# Nanobody design against a Chitinophagaceae four helix bundle protein

Target sequence (possibly one domain of the protein): MFLQLNHQKLHAYTLSRLLVKECYIVVKRFPPDERFALIQQIKRASLSVCLNIAEGASRKSEQERKRFYEIARGSIVEIDAAFDLANDLGYCSETDVTNLSPLMKQTFAILSKLITMDTGSPNFRNP

Starting nanobody, numbered sequentially rather than by an antibody scheme: DVQLQASGGGSVQAGGSLRLSCVASQNISSFYGLGWYRQVPGSQRERVALILRTVTFYAGSVEGRFTISRDNAKNSIYLQMNNLKPEDSAVYYCRASDYGDYWGQGTQVTVSS

Folding the sequences together gives this model.
């Protein structure tokens, strides 16, 4: 919002912000008893995706950038598993998570590209 | 609370085009998500196209043929459908979402071979 840094130009950062918003929307439909359990875990993991993309984009070292992007991608896997549990417990319907599916898939795919990208290449797609 | 009115369906031959419209009773600029879904009887409702703020998503089966758009001044969401195929035949529903979730009543699209 206040700085014009590299992460704010990344498509992955844009998608991760939408991913956080969507997770917060969906977990509002969970029982209040999950507030400090499954709801908290999903919120924490979604924030971790976004914040680790921003941190990685600010690093000078390719190895450091990839490390933060790996943490972000791992947090997406954690969200996916948490929603498996939410589904098992009957907390959300298919329509409740329909916006989440493309966000999860595309953010994961772009992060995977960022982790394996050869930074010696001038060809850069806005991931 | 929020009312969505879908229109523009009809019958068309394969290869033809249709444009679906959805008019909202309130300012659509305040909605996080705007989308089009379709359903064939006996099947689950399928997401066809989605706008989440500035980002668009398409089902693989319609990518390159369908375009979702919005006109905030007209409180309208559109689905331009080109090169229509018989498998595109369905009831199409518009959706506006944020913490609330609002659906149109649907418009029938029928594509004959």
């Amino acid at each position: 919002m206040f700085l014009q840094l590299n992460h704010q130009k990344l498509h992955a950062y844009t998608l991760s912000r939408l991913l956080v918003k969507e997770c917060y929307i969906v977990v509002k439909r969970f029982p209040p008893d999950e507030r400090f359990a499954l709801i908290q875990q999903i919120k924490r993991a979604s924030l971790s995706v976004c914040l680790n993309i921003a941190e990685g984009a600010s690093r000078k070292s390719e190895q450091e950038r990839k490390r933060f992007y790996e943490i972000a991608r791992g947090s997406i896997v954690e969200i996916d598993a948490a929603f498996d549990l939410a589904n098992d417990l009957g907390y959300c319907s298919e329509t409740d998570v329909t916006n989440l599916s493309p966000l999860m898939k595309q953010t994961f795919a772009i992060l995977s590209k960022l982790i394996t990208m050869d930074t010696g290449s001038p060809n850069f797609r806005n991931p | 609370d929020v009312q969505l009115q879908a229109s523009g369906g009809g019958s068309v031959q394969a290869g033809g085009s249709l444009r679906l419209s959805c008019v909202a009773s309130q300012n659509i600029s305040s909605f996080y998500g705007l989308g089009w879904y379709r359903q064939v009887p006996g099947s689950q409702r399928e997401r066809v196209a989605l706008i989440l703020r500035t980002v668009t998503f398409y089902a693989g089966s319609v990518e390159g043929r369908f375009t979702i758009s919005r006109d905030n001044a007209k409180n309208s969401i559109y689905l331009q459908m080109n090169n229509l195929k018989p498998e595109d035949s369905a009831v199409y529903y518009c959706r506006a979402s944020d913490y609330g979730d609002y659906w149109g009543q649907g418009t029938q699209v029928t594509v004959s071979s």

All structures and outcomes here are computed predictions, not laboratory measurements.

## Around target Asn99

The first mutant is Ser97Asp, in CDR3, where the serine hydrogen bonds to target Asn99. It is predicted to bind far worse than the starting design and is dropped. The complex cannot be modelled reliably, but a negative charge may be unwelcome near target Glu22.

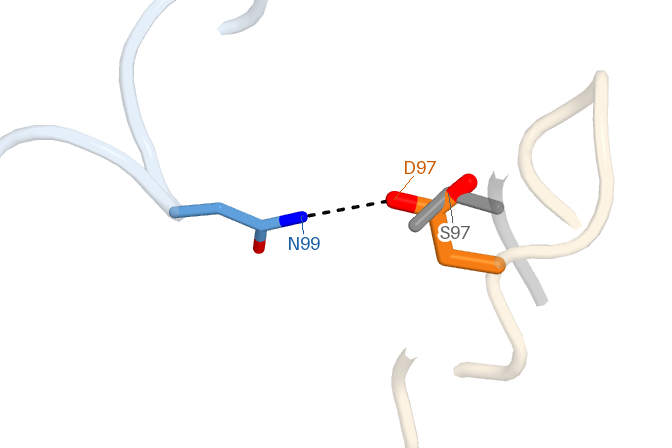
Ser97Asp beside target Asn99, with the old side chain in gray, the new one in orange and target residues in blue. The close-ups each come from a single predicted structure, whose polar contacts are dashed; only those that persist from model to model count as bonds in the text.

Tyr32Phe+Leu50Thr alters CDR1 and CDR2. Tyr32 lies against target Leu18, Lys21, Glu22 and Ile25 and hydrogen bonds to the Leu18 backbone, while Leu50 rests on target Asn99. Predicted affinity rises, making this the best design so far. Phe32 keeps the ring contacts without the hydrogen bond, and Thr50 only grazes Asn99. The contacts do not explain the gain, and neither replacement can be credited alone.

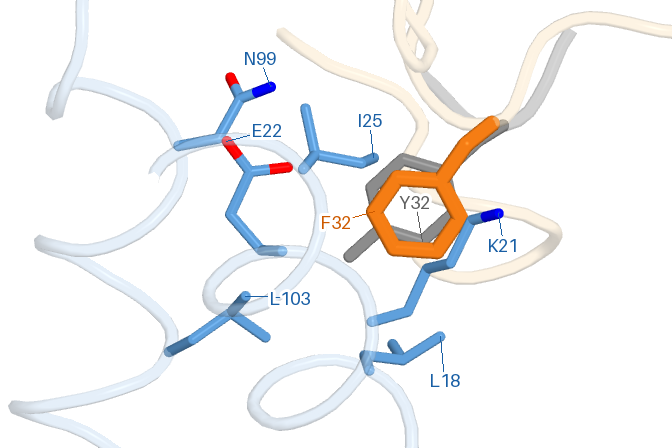
Tyr32Phe with target Leu18, Lys21, Glu22 and Ile25.

Phe32Tyr+Ser97His+Gly100Trp restores the hydroxyl to that ring and enlarges two CDR3 residues: Ser97, now hardly reaching target Asn99, and Gly100, which has no steady contact. The mutant is expected to outperform the best design so far and takes its place. Tyr32 regains its backbone bond, and both it and His97 hydrogen bond to target Glu22. His97 also meets target Ile25, Thr50 now bonds to Asn99, and Trp100 finds no lasting partner. Supplying hydrogen bond donors to the Glu22 carboxylate is a plausible source of the gain.

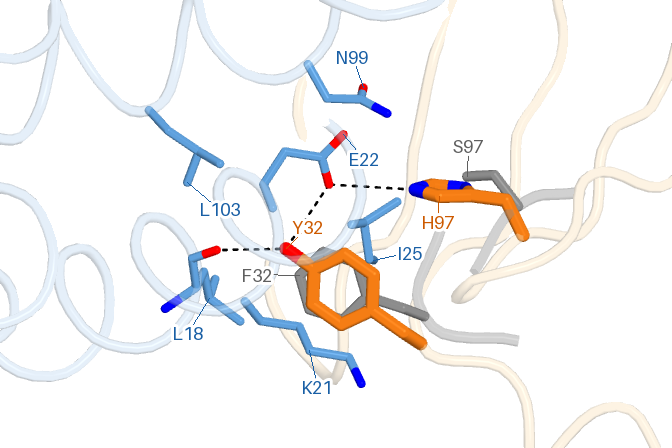
Phe32Tyr+Ser97His with target Leu18, Lys21, Glu22 and Ile25.

His97Ser alone removes the ring that reaches target Glu22 and Ile25. It is predicted to leave a far poorer binder, so the histidine stays. Ser97 has no steady contact, and the binder's Thr50 loses its bond to target Asn99. This isolates His97 as important, probably because serine is too short to reach the glutamate.

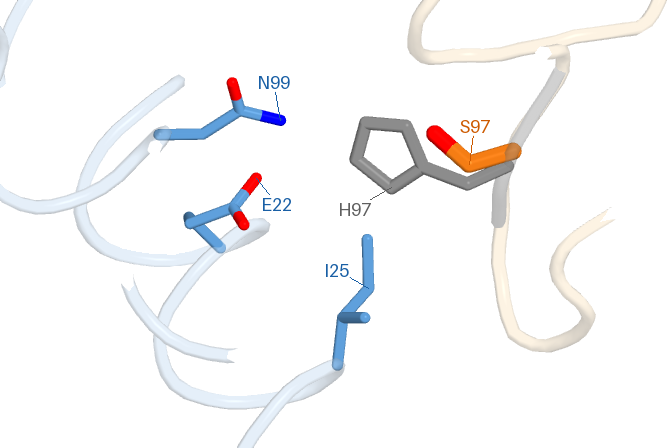
His97Ser with target Glu22, Ile25 and Asn99.

## The nonpolar surface around target Leu18

Val55Thr+Tyr99Asn changes the CDR2 valine on target Leu18 and the CDR3 tyrosine on target Ile25 and Lys28. Modelled binding weakens greatly, and the pair is dropped. Thr55 only brushes target Thr14 and Leu18, while the binder's new Asn99 hydrogen bonds to Lys28 but leaves Ile25. The new bond apparently cannot make up for the lost nonpolar contact.

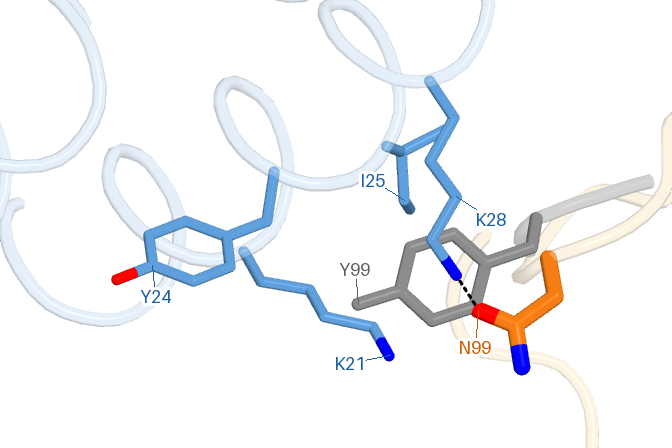
Tyr99Asn with target Lys21, Tyr24, Ile25 and Lys28.

Leu52Ile reshapes the CDR2 side chain that sits among target Leu18, Asn99 and Leu103. Its predicted binding is far worse than that of the best design so far, and leucine is kept. Ile52 touches the same residues, but the binder's Tyr32 and Thr50 lose their bonds to target Glu22 and Asn99, respectively. Branching closer to the backbone may shift how the binder sits.

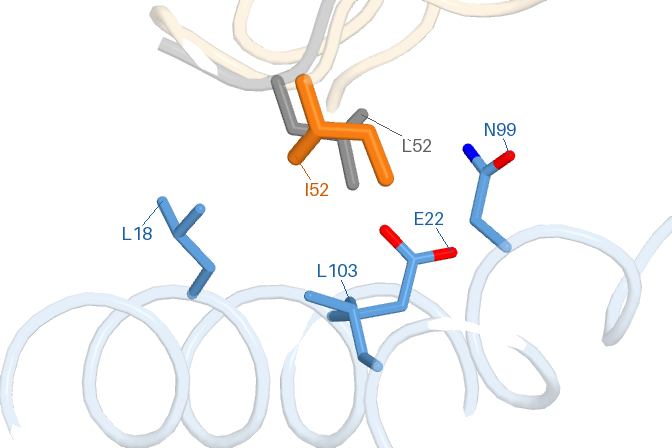
Leu52Ile with target Leu18, Glu22, Asn99 and Leu103.

Thr50Asn+Leu52Asn+Val55Ser replaces the threonine bonded to target Asn99 and two hydrophobic residues covering target Leu18. Computed affinity falls steeply, and the mutant is set aside. No dependable binding arrangement emerges. Polar side chains probably suit this leucine-rich surface badly, though the three effects cannot be separated.

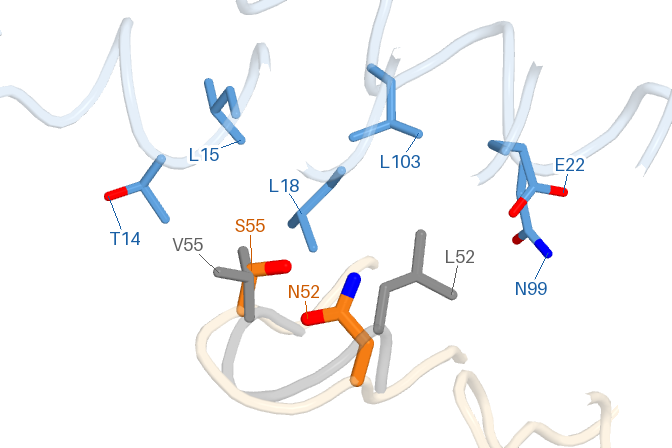
Leu52Asn+Val55Ser overlaid on the earlier design's pose, with target Leu15, Leu18, Asn99 and Leu103.

Leu52Phe+Asp98Tyr puts rings in place of the leucine between target Leu18 and Leu103 and the aspartate that forms a salt bridge with target Lys21. The best design so far is expected to remain much the better binder. The mutant's placement is uncertain. Phenylalanine may crowd the site, and tyrosine cannot supply the charge for the salt bridge.

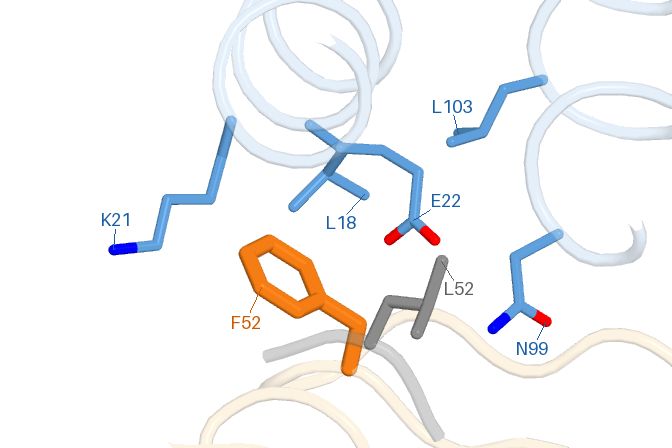
Leu52Phe overlaid on the earlier design's pose, with target Leu18, Asn99 and Leu103.

Phe57Leu+Arg95Ser shrinks a CDR2 ring that spans target Leu15, Pro102, Leu103 and Gln106, and removes a CDR3 positive charge near target Arg29. The predicted result is a far poorer binder, which is not kept. With no trustworthy model of the complex, one possibility is that losing the broad ring outweighs any relief from charge repulsion.

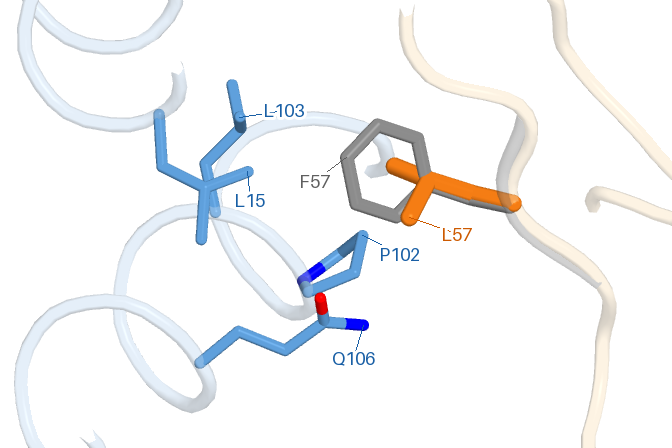
Phe57Leu overlaid on the earlier design's pose, with target Leu15, Pro102, Leu103 and Gln106.

## CDR3 and its neighbouring loops

His97Ser+Tyr99Phe removes the histidine bonded to target Glu22 and the hydroxyl of the ring on target Ile25 and Lys28. Predicted binding weakens, and the mutant is dropped. Ser97 again has no steady partner, while Phe99 keeps the tyrosine's contacts and adds target Tyr24. The loss is smaller than with His97Ser alone, so phenylalanine may partly compensate here.

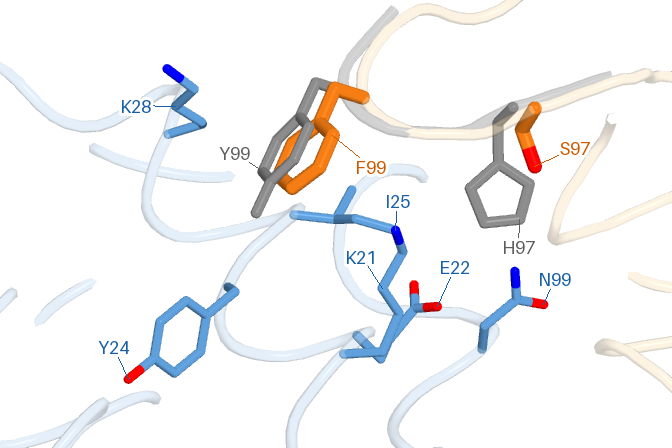
His97Ser+Tyr99Phe with target Glu22, Tyr24, Ile25 and Lys28.

Phe31Leu changes a CDR1 residue with no steady target contact. It is predicted to bind better and becomes the best design so far. Leu31 also stays clear of the target, so direct contacts do not explain the gain. An effect on the loop carrying Tyr32 is conceivable.

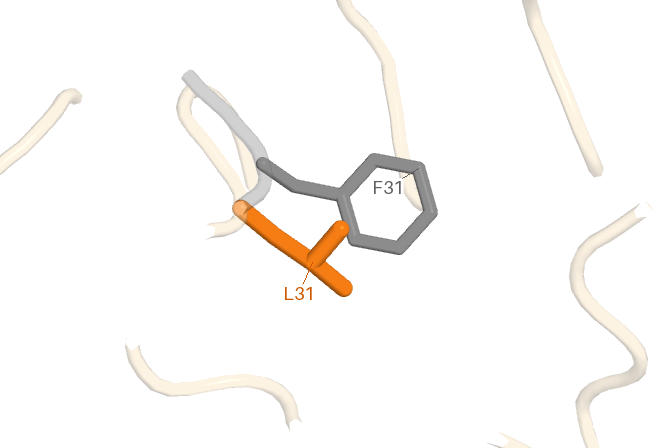
Phe31Leu, with no target residue close enough to be drawn.

Asp98Ser+Tyr99Ser+Asp101Leu replaces the aspartates that now form salt bridges with target Lys21 and Arg29, respectively, along with the ring on target Tyr24, Ile25 and Lys28. Computed affinity drops sharply, and the replacements are discarded. The binder has no clear position on the target, plausibly because CDR3 loses charge pairing and aromatic contact together.

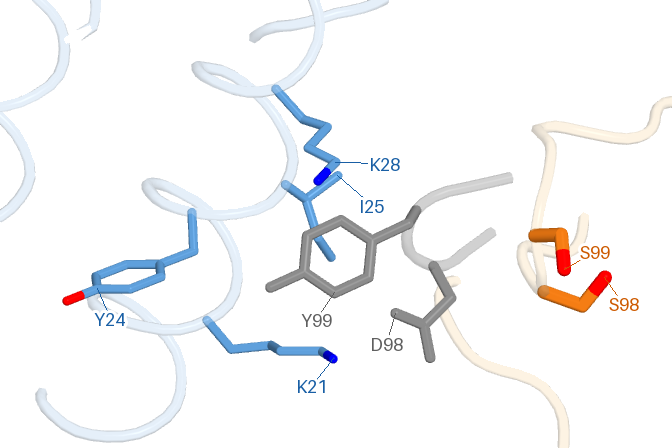
Asp98Ser+Tyr99Ser overlaid on the earlier design's pose, with target Lys21, Tyr24, Ile25 and Lys28.

Arg53Glu+His97Ser reverses the charge of a CDR2 arginine that rests on target Leu18 near Lys21, and removes the histidine bonded to target Glu22. The best design so far is expected to stay far ahead. No reliable complex is obtained. Glutamate might complement the lysine, but His97Ser is costly even alone, so the effect of Arg53Glu remains unknown.

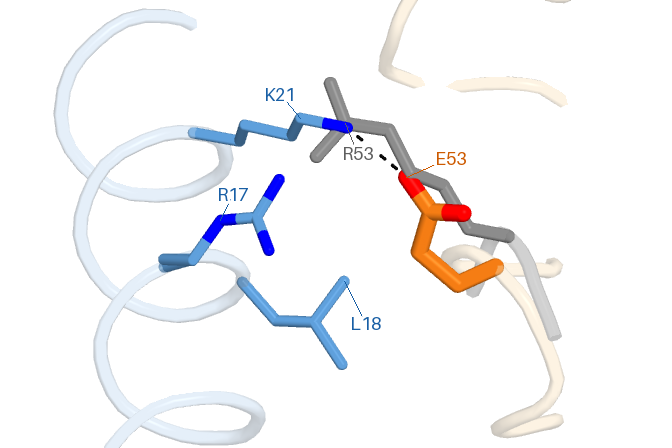
Arg53Glu with target Arg17, Leu18 and Lys21.

Thr50Leu+His97Ser+Tyr99Phe changes the residues bonded to target Asn99 and Glu22, plus the ring on target Tyr24, Ile25 and Lys28. It is predicted to leave a much poorer binder and is not kept. Leu50 lies against target Asn99, and the binder's Ser97 and Arg95 hydrogen bond to it, as in the starting design. Phe99 keeps Ile25 and Lys28 but not Tyr24. Bonds to Asn99 seem a poor substitute for the histidine's bond to Glu22.

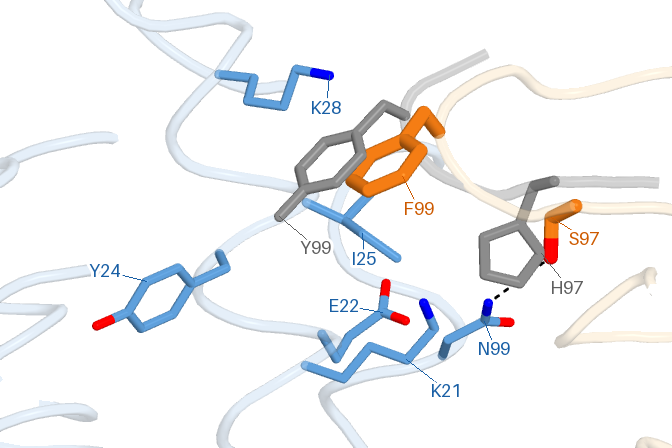
His97Ser+Tyr99Phe with target Glu22, Tyr24, Ile25, Lys28 and Asn99.

Thr50Leu+His97Ser+Trp100Lys again removes the partners of target Asn99 and Glu22, and replaces a tryptophan that has no steady contact. Modelled binding weakens greatly, and the mutant is dropped. Leu50 and Ser97 return to Asn99, and Lys100 finds no regular partner. The replacements shared with the previous mutant are the likelier cause.

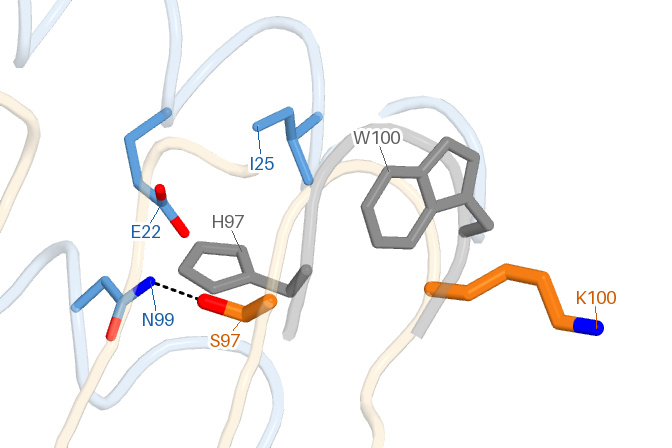
His97Ser+Trp100Lys with target Glu22, Ile25 and Asn99.

His97Thr+Tyr99Phe+Asp101Glu alters the CDR3 residues that meet target Glu22, the Tyr24, Ile25 and Lys28 patch, and Arg29, respectively. Predicted binding is far worse, leaving the best design so far unchanged. Glu101 preserves the salt bridge, but Thr97 only skims target Asn99 and Phe99 retains just Lys28. The binder's Tyr37 and Thr50 also lose their bonds to Asn99. Like serine, threonine seems too short to stand in for histidine.

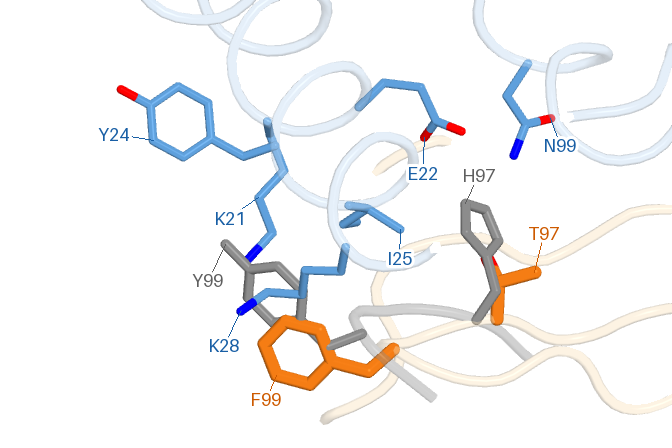
His97Thr+Tyr99Phe with target Glu22, Tyr24, Ile25, Lys28 and Asn99.

## The whole interface

The best design overall carries Phe31Leu+Leu50Thr+Ser97His+Gly100Trp. Its interface is modelled with confidence, and it is predicted to bind far better than the starting nanobody.

Final sequence: DVQLQASGGGSVQAGGSLRLSCVASQNISSLYGLGWYRQVPGSQRERVATILRTVTFYAGSVEGRFTISRDNAKNSIYLQMNNLKPEDSAVYYCRAHDYWDYWGQGTQVTVSS

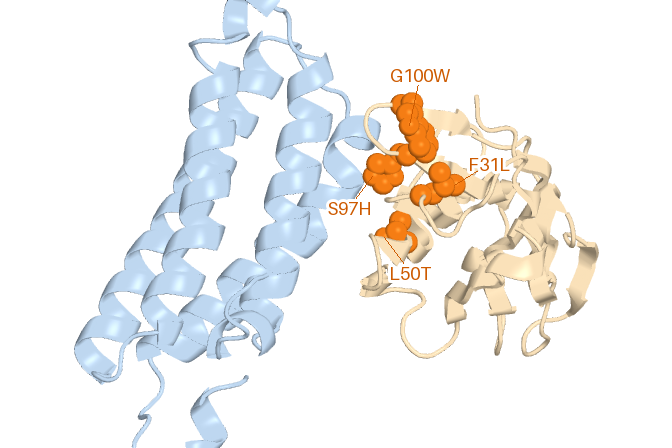
The final complex, with the target in pale blue, the binder in pale orange and side chains that differ from the start as orange spheres.

The predictions favor a binder that hydrogen bonds to target Glu22, here through Tyr32 and His97. The evidence is strongest for His97, since every mutant that replaces it is predicted to bind worse. They also favor nonpolar cover for target Leu15, Leu18, Pro102 and Leu103 from the binder's Leu52, Val55 and Phe57. Shape matters at position 52, where even isoleucine fares badly.

The favored design also has an aromatic ring at binder position 99 against target Tyr24, Ile25 and Lys28, acidic residues at 98 and 101 facing target Lys21 and Arg29, and Thr50 and framework Tyr37 bonded to target Asn99. Support for these, and for Val55 and Phe57, comes from modelled contacts and combined replacements, so their individual worth is less certain. Leucine is preferred to phenylalanine at binder position 31 for reasons the contacts do not show.

The predictions argue against short or acidic side chains at binder position 97, polar replacements in the hydrophobic part of CDR2, and stripping CDR3 of its Tyr99 ring and salt bridges.